# Reading a nanobody interface with a bacterial thioredoxin family protein

The target, a thioredoxin family protein from Lactiplantibacillus plantarum: MRQRLSKKTPAVLLFYQLGCRDCRQIAPQVLRSEFKNYFSQTLQIVNINTQKAENRRYLTQFKVTQTPTLIRYDHGQVTRYQGTNLTKIKHLLTEN

The starting nanobody: EVQLVESGGGLVQPGGSLTLSCAASGFTVSDSYMAWYRQAPGKKRELVAYIDPFGVTAYMDSVKGRFTISRDNAKNSVYLQMNSLRAEDTAVYYCAKNSGPITRVSLGGLDYWGQGTLVTVSS

Backbone model:
């Protein structure tokens, strides 16, 4: 995972699954942030579908038990949030 | 094997319309973040439109209200309806699958894209 991410650029791991009502609720904000970050290239967002077998090891590694879960790595700081509060999600998906 | 085949490009006058199609194989479109990109001669490739697994769409500002991304899950296909075309829309348009192994950067790193289809808007 970290081998493909720039160490100088903040990164967010977004754990989601299809059929998740809470994931659907936050999807418009997540998509807007992902689209904006594409142009700025200042935040690396990694979408992790928890329903894919190849991703299940990361649920254990990052102790993810519910979706959506966001984990932000920013200059040695790690912040995580599980829930649907759009203000908190927007904050995690910004470069500051 | 993941394959994306774009079609529907062509020559059109300003104000005209085109529908681009993207036939996907080797993965399920409805499970994926799908996008249309374009690249004009001498310019960097730019993200035009995006659709997530939940059906939520987003567009670059210059195409909002003119372009519509959609999908047909039964045909495993993605479409870009382009209306009110302008000369600045002239480019090769690429369909892209924007999901992959957990270690990949999503919106900044494309996993797969097709060969492209040329759209020319000219008098």
């Amino acid at each position: 995972m970290r081998q493909r991410l720039s160490k100088k650029t903040p990164a967010v791991l977004l754990f989601y699954q299809l059929g998740c009502r809470d994931c659907r609720q936050i999807a418009p904000q997540v998509l807007r942030s992902e689209f904006k970050n594409y142009f700025s290239q200042t935040l690396q967002i990694v979408n992790i579908n928890t329903q894919k077998a190849e991703n299940r090891r990361y649920l254990t590694q990052f102790k993810v038990t519910q979706t959506p879960t966001l984990i932000r790595y920013d200059h040695g700081q790690v912040t995580r949030y599980q829930g649907t509060n759009l203000t908190k999600i927007k904050h995690l998906l910004t470069e500051n | 094997e993941v394959q994306l085949v774009e079609s529907g490009g062509g020559l059109v006058q300003p104000g005209g319309s085109l529908t681009l199609s993207c036939a996907a194989s080797g993965f399920t479109v409805s499970d994926s973040y799908m996008a249309w990109y374009r690249q004009a001669p001498g310019k960097k490739r730019e993200l035009v439109a995006y659709i997530d697994p939940f059906g939520v769409t987003a567009y670059m500002d210059s195409v909002k209200g003119r372009f519509t991304i959609s999908r047909d899950n039964a045909k495993n296909s993605v479409y870009l309806q382009m209306n009110s075309l302008r000369a600045e829309d002239t480019a090769v348009y690429y369909c892209a699958k924007n999901s992959g192994p957990i270690t990949r950067v999503s919106l900044g790193g494309l996993d797969y894209w097709g060969q492209g289809t040329l759209v020319t808007v000219s008098s």

Residues are numbered sequentially along each chain, not by an antibody scheme. All structures and effects described here come from computation, and none is measured in the laboratory.

At the start, the binder's CDR2 loop lies on a largely hydrophobic patch that includes target Y16, L18, A27, L31 and F35. CDR1 reaches target Y16, N47 and K52, the framework meets target F35 and Y38, and CDR3 touches target R4, E34 and Y58. Each round changes the parent, meaning the best design so far, and every change is in the binder.

## CDR2 and the hydrophobic patch

Round 1. What happens when D52Y/V56W puts two aromatic rings into CDR2?

Result: The pair is predicted to weaken binding. In the parent, binder V56 rests on target P28 and L31, while binder D52 grazes target A27 and L31. The variant cannot be placed reliably, so crowding by the rings is only a possible explanation.

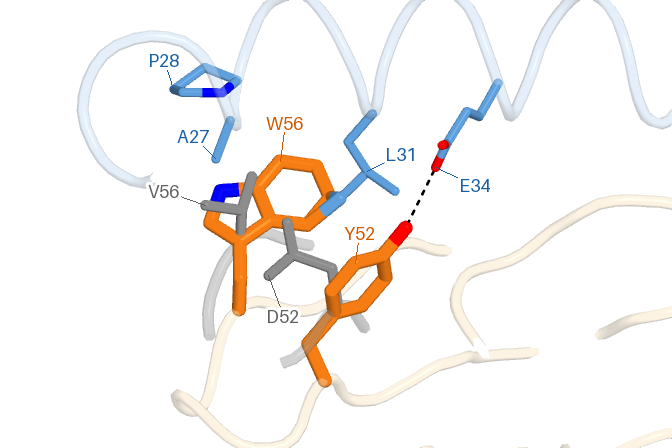
V56W and D52Y near target A27, P28, L31 and E34, with old side chains gray, new ones orange and target residues blue. In every panel, a dashed line is a polar contact in that particular model; some don't hold up in repeat predictions, and the text doesn't count them.

Round 2. How does P53L/T103I, adding aliphatic bulk to CDR2 and CDR3, fare?

Result: Predicted affinity is lower. Binder P53 lies against target L18, and binder T103 skims target R4 and Y58. Losing proline may loosen CDR2, but there is no dependable model of the new complex to check.

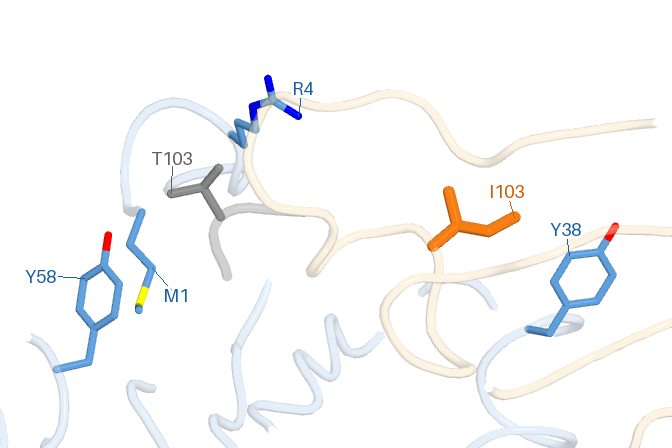
T103I on the parent's pose, near target R4, Y38 and Y58.

## CDR3 and its neighbouring loops

Round 3. What follows from S99G/P101G, two glycines in CDR3?

Result: The predicted effect is large and positive, and this variant becomes the parent. Neither old residue has a lasting contact, and glycine 99 gains none, but binder G101 forms a backbone hydrogen bond with target N49. Binder T103 likewise pairs with target N47, binder I102 meets target N55, and binder R104 bonds to the backbone of target Q3. Added flexibility probably lets the loop settle against the target, though neither change is tested alone.

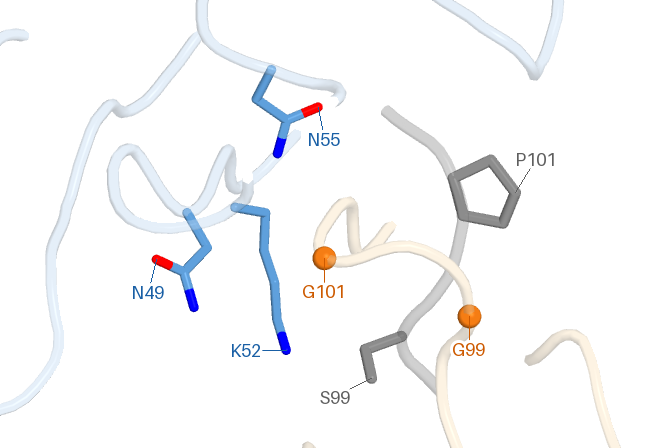
P101G and S99G on the new pose, near target N49, K52 and N55.

Round 4. What does F54D/G101H do, with an acid in CDR2 and a histidine in CDR3?

Result: It is predicted to weaken binding greatly. Binder F54 nestles among target Y16, C23, R24 and A27, whereas aspartate holds none of them. Histidine 101 loses the bond to target N49 and meets target Y38 in a different binding pose. A small charged group is probably a poor substitute for a ring covering nonpolar surface.

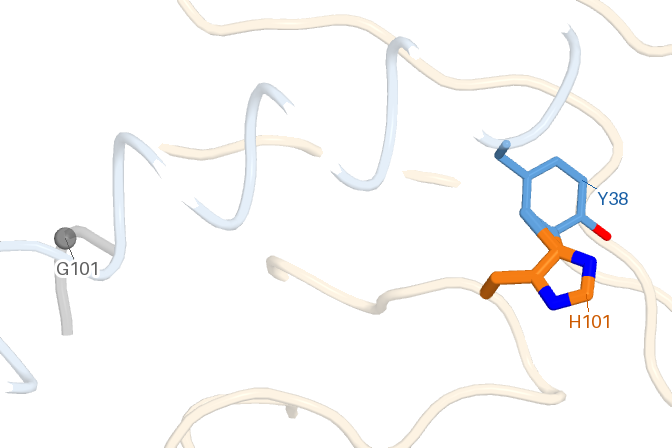
G101H on the new pose, beside target Y38.

Round 5. What if G101L/G108I gives two CDR3 glycines hydrophobic side chains?

Result: The predicted effect is negative. Leucine 101 only brushes target N47, and isoleucine 108 finds no steady partner. The binder shifts and loses its backbone bonds to target N47 and N49, suggesting that the bulkier loop fits less closely.

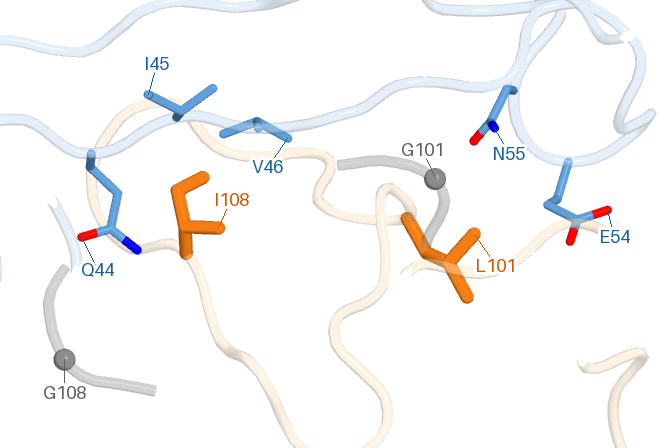
G101L and G108I on the new pose, near target Q44, V46, E54 and N55.

Round 6. How do the charges of D52K/S106D, in CDR2 and CDR3, play out?

Result: Predicted affinity is much lower. Lysine 52 keeps the contact with target L31 and adds a salt bridge to target E34. However, binder S106 touches target N37 and hydrogen-bonds with target Q41 and I45, and aspartate loses all of this as the pose shifts. The lost contacts may outweigh the new charge pair.

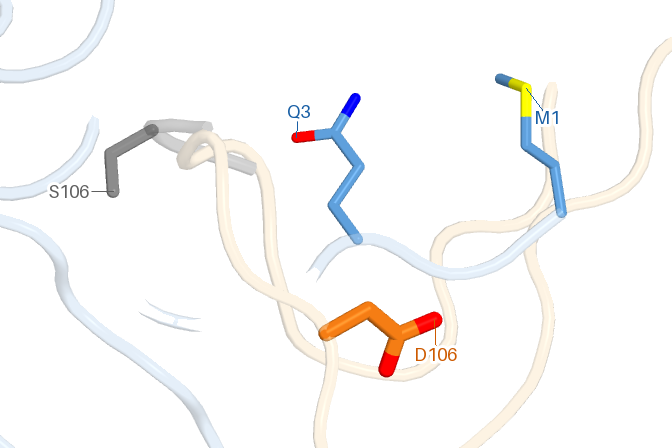
S106D on the new pose, near target M1 and Q3.

## The target's helix face and adjoining strand

Round 7. What comes of Y33S/Y59L, replacing tyrosines in CDR1 and CDR2?

Result: The predicted effect is strongly negative. Binder Y33 lies against target Y16 and N47, contacts that serine does not keep, and the pose shifts. Binder position 59 only grazes target F35 with either side chain, so the missing ring at 33 is the likelier cause.

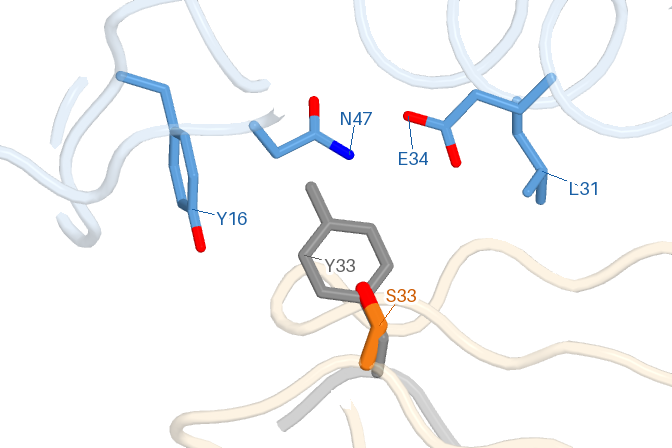
Y33S near target Y16, L31, E34 and N47.

Round 8. What about A58W/G100H, enlarging small residues in CDR2 and CDR3?

Result: These changes are predicted to weaken binding sharply. Binder A58 sits against target F35, and binder G100 lightly touches target E54 and N55. Either site may lack room for a ring, but the variant yields no trustworthy pose.

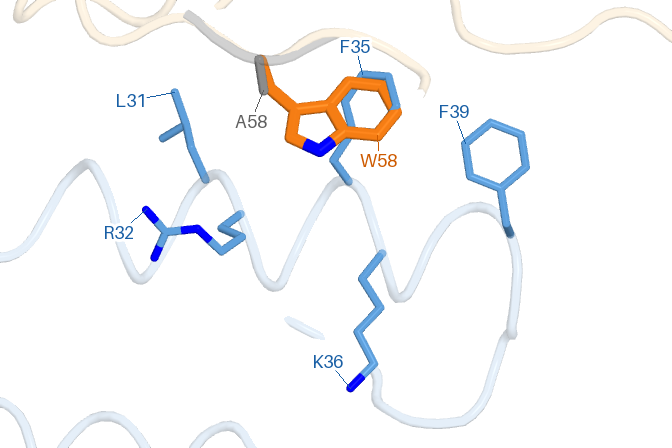
A58W on the parent's pose, near target L31, R32, F35 and F39.

Round 9. Where does D52L/L107Y, again in CDR2 and CDR3, lead?

Result: Predicted affinity is far lower. In the parent, binder D52 contacts target L31 and binder L107 contacts target Q44. Leucine might seem a natural partner for target L31, but the new placement is uncertain and contacts cannot explain the loss.

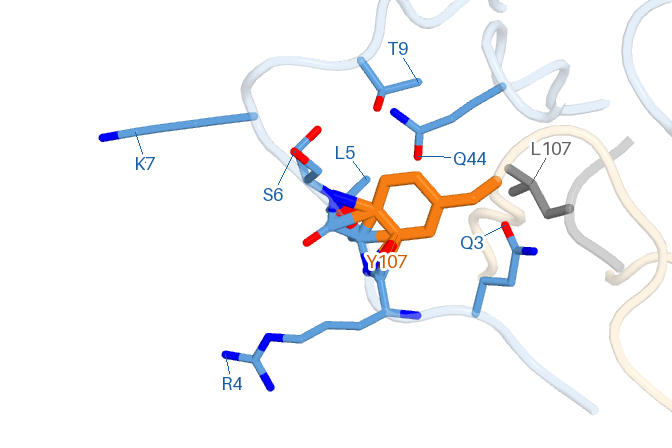
L107Y near target R4, L5, T9 and Q44.

Round 10. What does A58P/T103S do, with proline in CDR2 and a smaller alcohol in CDR3?

Result: It is predicted to weaken binding. Proline 58 keeps target F35 and adds target L31. Serine 103 bonds to the backbone of target I45, replacing threonine's backbone pairing with target N47. Binder G100 takes over that pairing and the bond to target N49 disappears, so CDR3 seems to slide into a less favorable alignment.

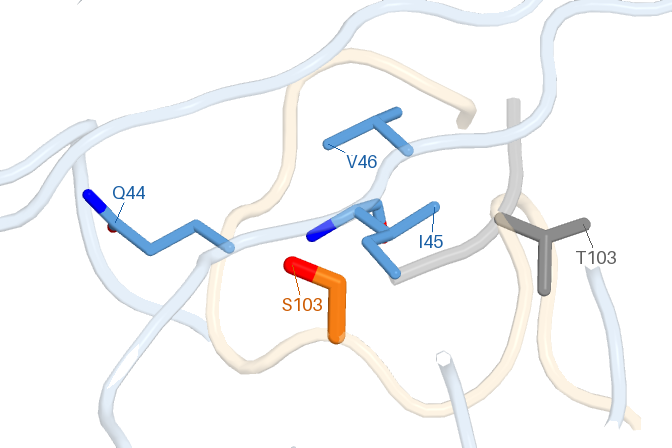
T103S on the new pose, near target Q44, I45 and V46.

Round 11. How does the interface respond to D52F/G108F, a phenylalanine each in CDR2 and CDR3?

Result: The predicted effect is large and negative. Binder D52 adjoins target L31, while binder G108 just reaches target Y38. No reliable pose emerges, and as in round 1, the rings may be too bulky.

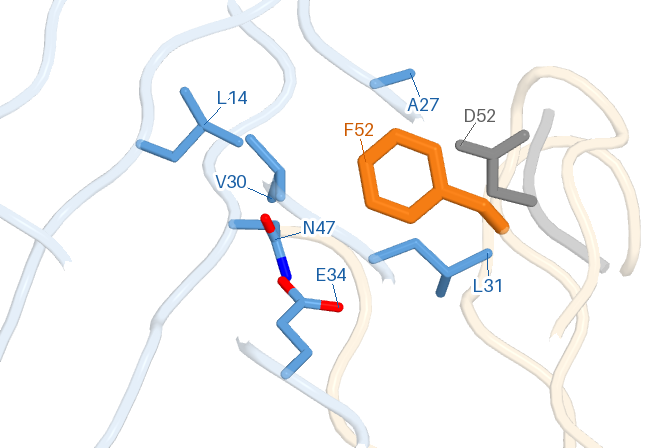
D52F near target A27, V30, L31 and E34.

Round 12. And D52L/G101S, pairing the CDR2 leucine with a CDR3 serine?

Result: Predicted affinity is much lower. The parent uses these positions to contact target L31 and N49, but the variant's placement is unresolved. Every pair that replaces binder D52 has fared worse, which suggests a preference for aspartate without isolating it.

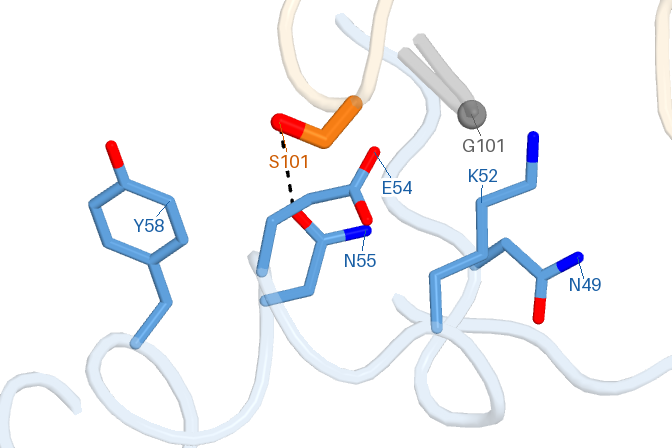
G101S near target N49, E54, N55 and Y58.

## CDR3 from tip to base

Round 13. What happens with G101T/D111Y, both in CDR3?

Result: The pair is predicted to strengthen binding greatly and is carried forward as the parent. In place of glycine's backbone bond to target N49, threonine 101 leans on target E54 and hydrogen-bonds to target N55, roles suited to a side chain with both a methyl and a hydroxyl. The pose shifts: binder D31 gains a salt bridge with target K52, binder Y33 reaches target L31, and binder T103 releases target N47. Binder position 111 has no steady contact before or after, though it could contribute indirectly.

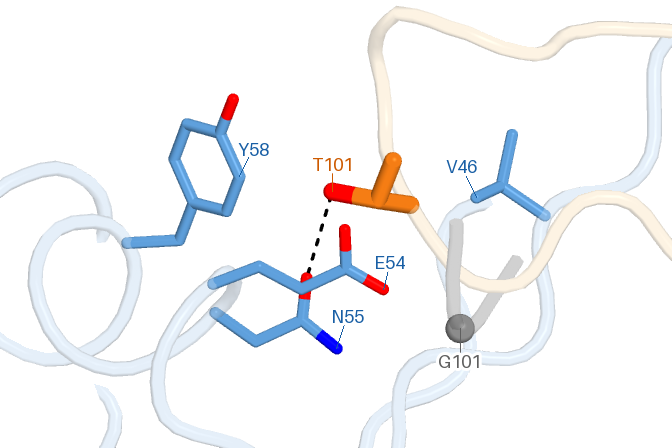
G101T on the new pose, near target V46, E54, N55 and Y58.

Round 14. What if F54D/Y111D turns aromatics in CDR2 and CDR3 into aspartates?

Result: The predicted effect is strongly negative. Binder F54 covers target Y16, L18, C23, R24 and A27, and aspartate gives up this whole patch. The binder adopts a different pose, as in round 4. That repetition points to position 54, although the reversal at 111, still without contacts, may also matter.

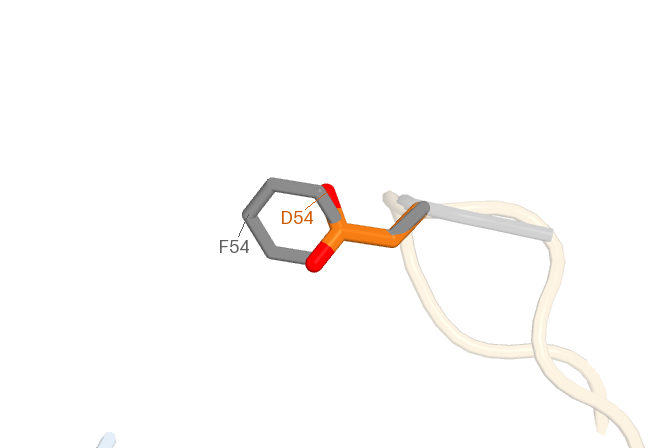
F54D on the new pose, with no target residue close enough to draw.

Round 15. How does the same reversal fare in S106Y/Y111D, entirely within CDR3?

Result: Predicted affinity is far lower. Binder S106 pairs backbone to backbone with target I45, whereas tyrosine merely skims target R4 and Q44 in a shifted pose. A large side chain may keep the loop off the target's strand, but its effect cannot be separated from that of Y111D.

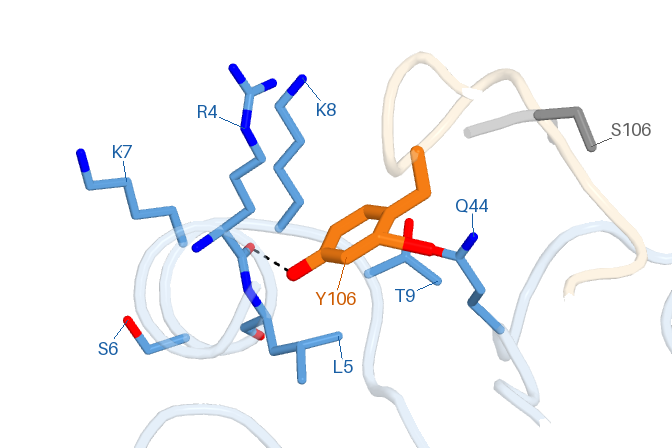
S106Y on the new pose, near target R4, L5, T9 and Q44.

Round 16. What does S106L/G108D bring to this stretch of CDR3?

Result: It is predicted to weaken binding substantially. Binder S106 and G108 form backbone bonds with target I45 and L43, respectively. Both bonds vanish, leaving leucine brushing target Q44 and aspartate without a steady partner. Such close pairing probably depends on small residues.

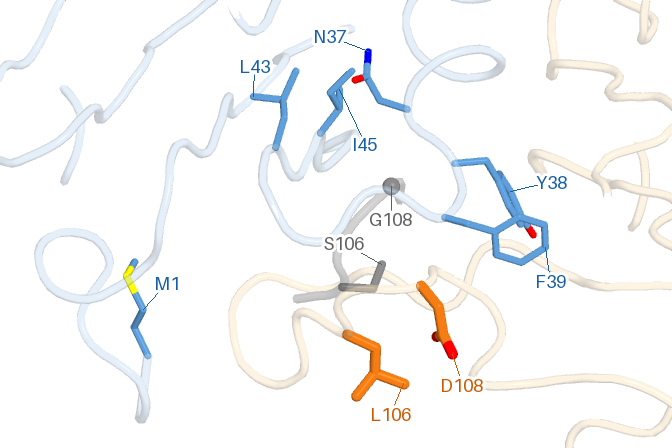
S106L and G108D near target N37, Y38, L43 and I45.

Round 17. What is the effect of T101M/V105L, lengthening two CDR3 side chains?

Result: Predicted affinity is much lower. Methionine 101 loses threonine's contacts with target E54 and N55 and only grazes target R57 and Y58. Binder V105 fits against target L5, Q44 and V46, but leucine keeps none of these as the pose shifts. Short, beta-branched side chains may suit these sites better.

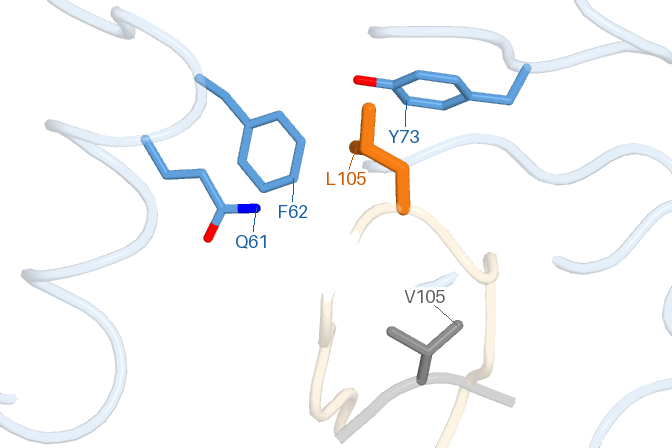
V105L on the new pose, near target Q61, F62 and Y73.

## The whole interface

The best design comes from round 13. It carries S99G/P101T/D111Y relative to the start, with much higher predicted affinity and a confidently modelled interface.

Its sequence: EVQLVESGGGLVQPGGSLTLSCAASGFTVSDSYMAWYRQAPGKKRELVAYIDPFGVTAYMDSVKGRFTISRDNAKNSVYLQMNSLRAEDTAVYYCAKNGGTITRVSLGGLYYWGQGTLVTVSS

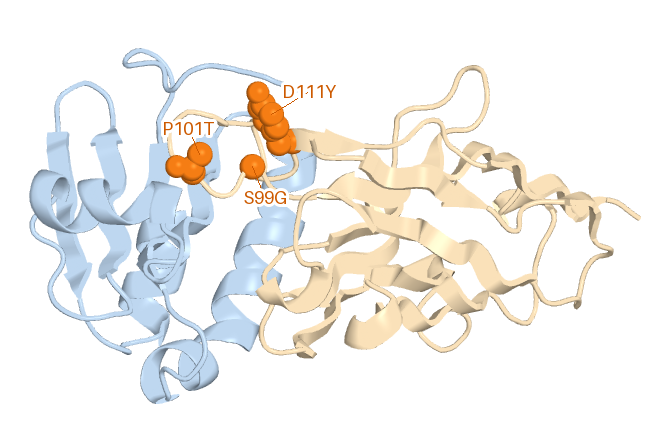
The final complex, with the target pale blue, the binder pale orange and side chains that differ from the start as orange spheres.

The predictions favor a binder that covers the hydrophobic patch with aromatics: F54 against target Y16, L18 and A27, and Y33 against target Y16, L31 and N47. They favor keeping the binder's compact D52, V56 and A58 along the helix face around target L31 and F35.

In CDR3, they favor glycine at 99 and threonine at 101, beside target E54 and N55, together with Y111, whose role remains unexplained. Aliphatic binder residues I102 and V105 cover target Y58 and V46, respectively, while the binder's small S106 and G108 pair with the backbone of target I45 and L43.

Because the changes come in pairs, these preferences are inferences. With that limit, the predictions argue against an acid at binder position 54, losing the ring at 33, long side chains at 101, and added bulk at 52, 56, 58, 105, 106 or 108.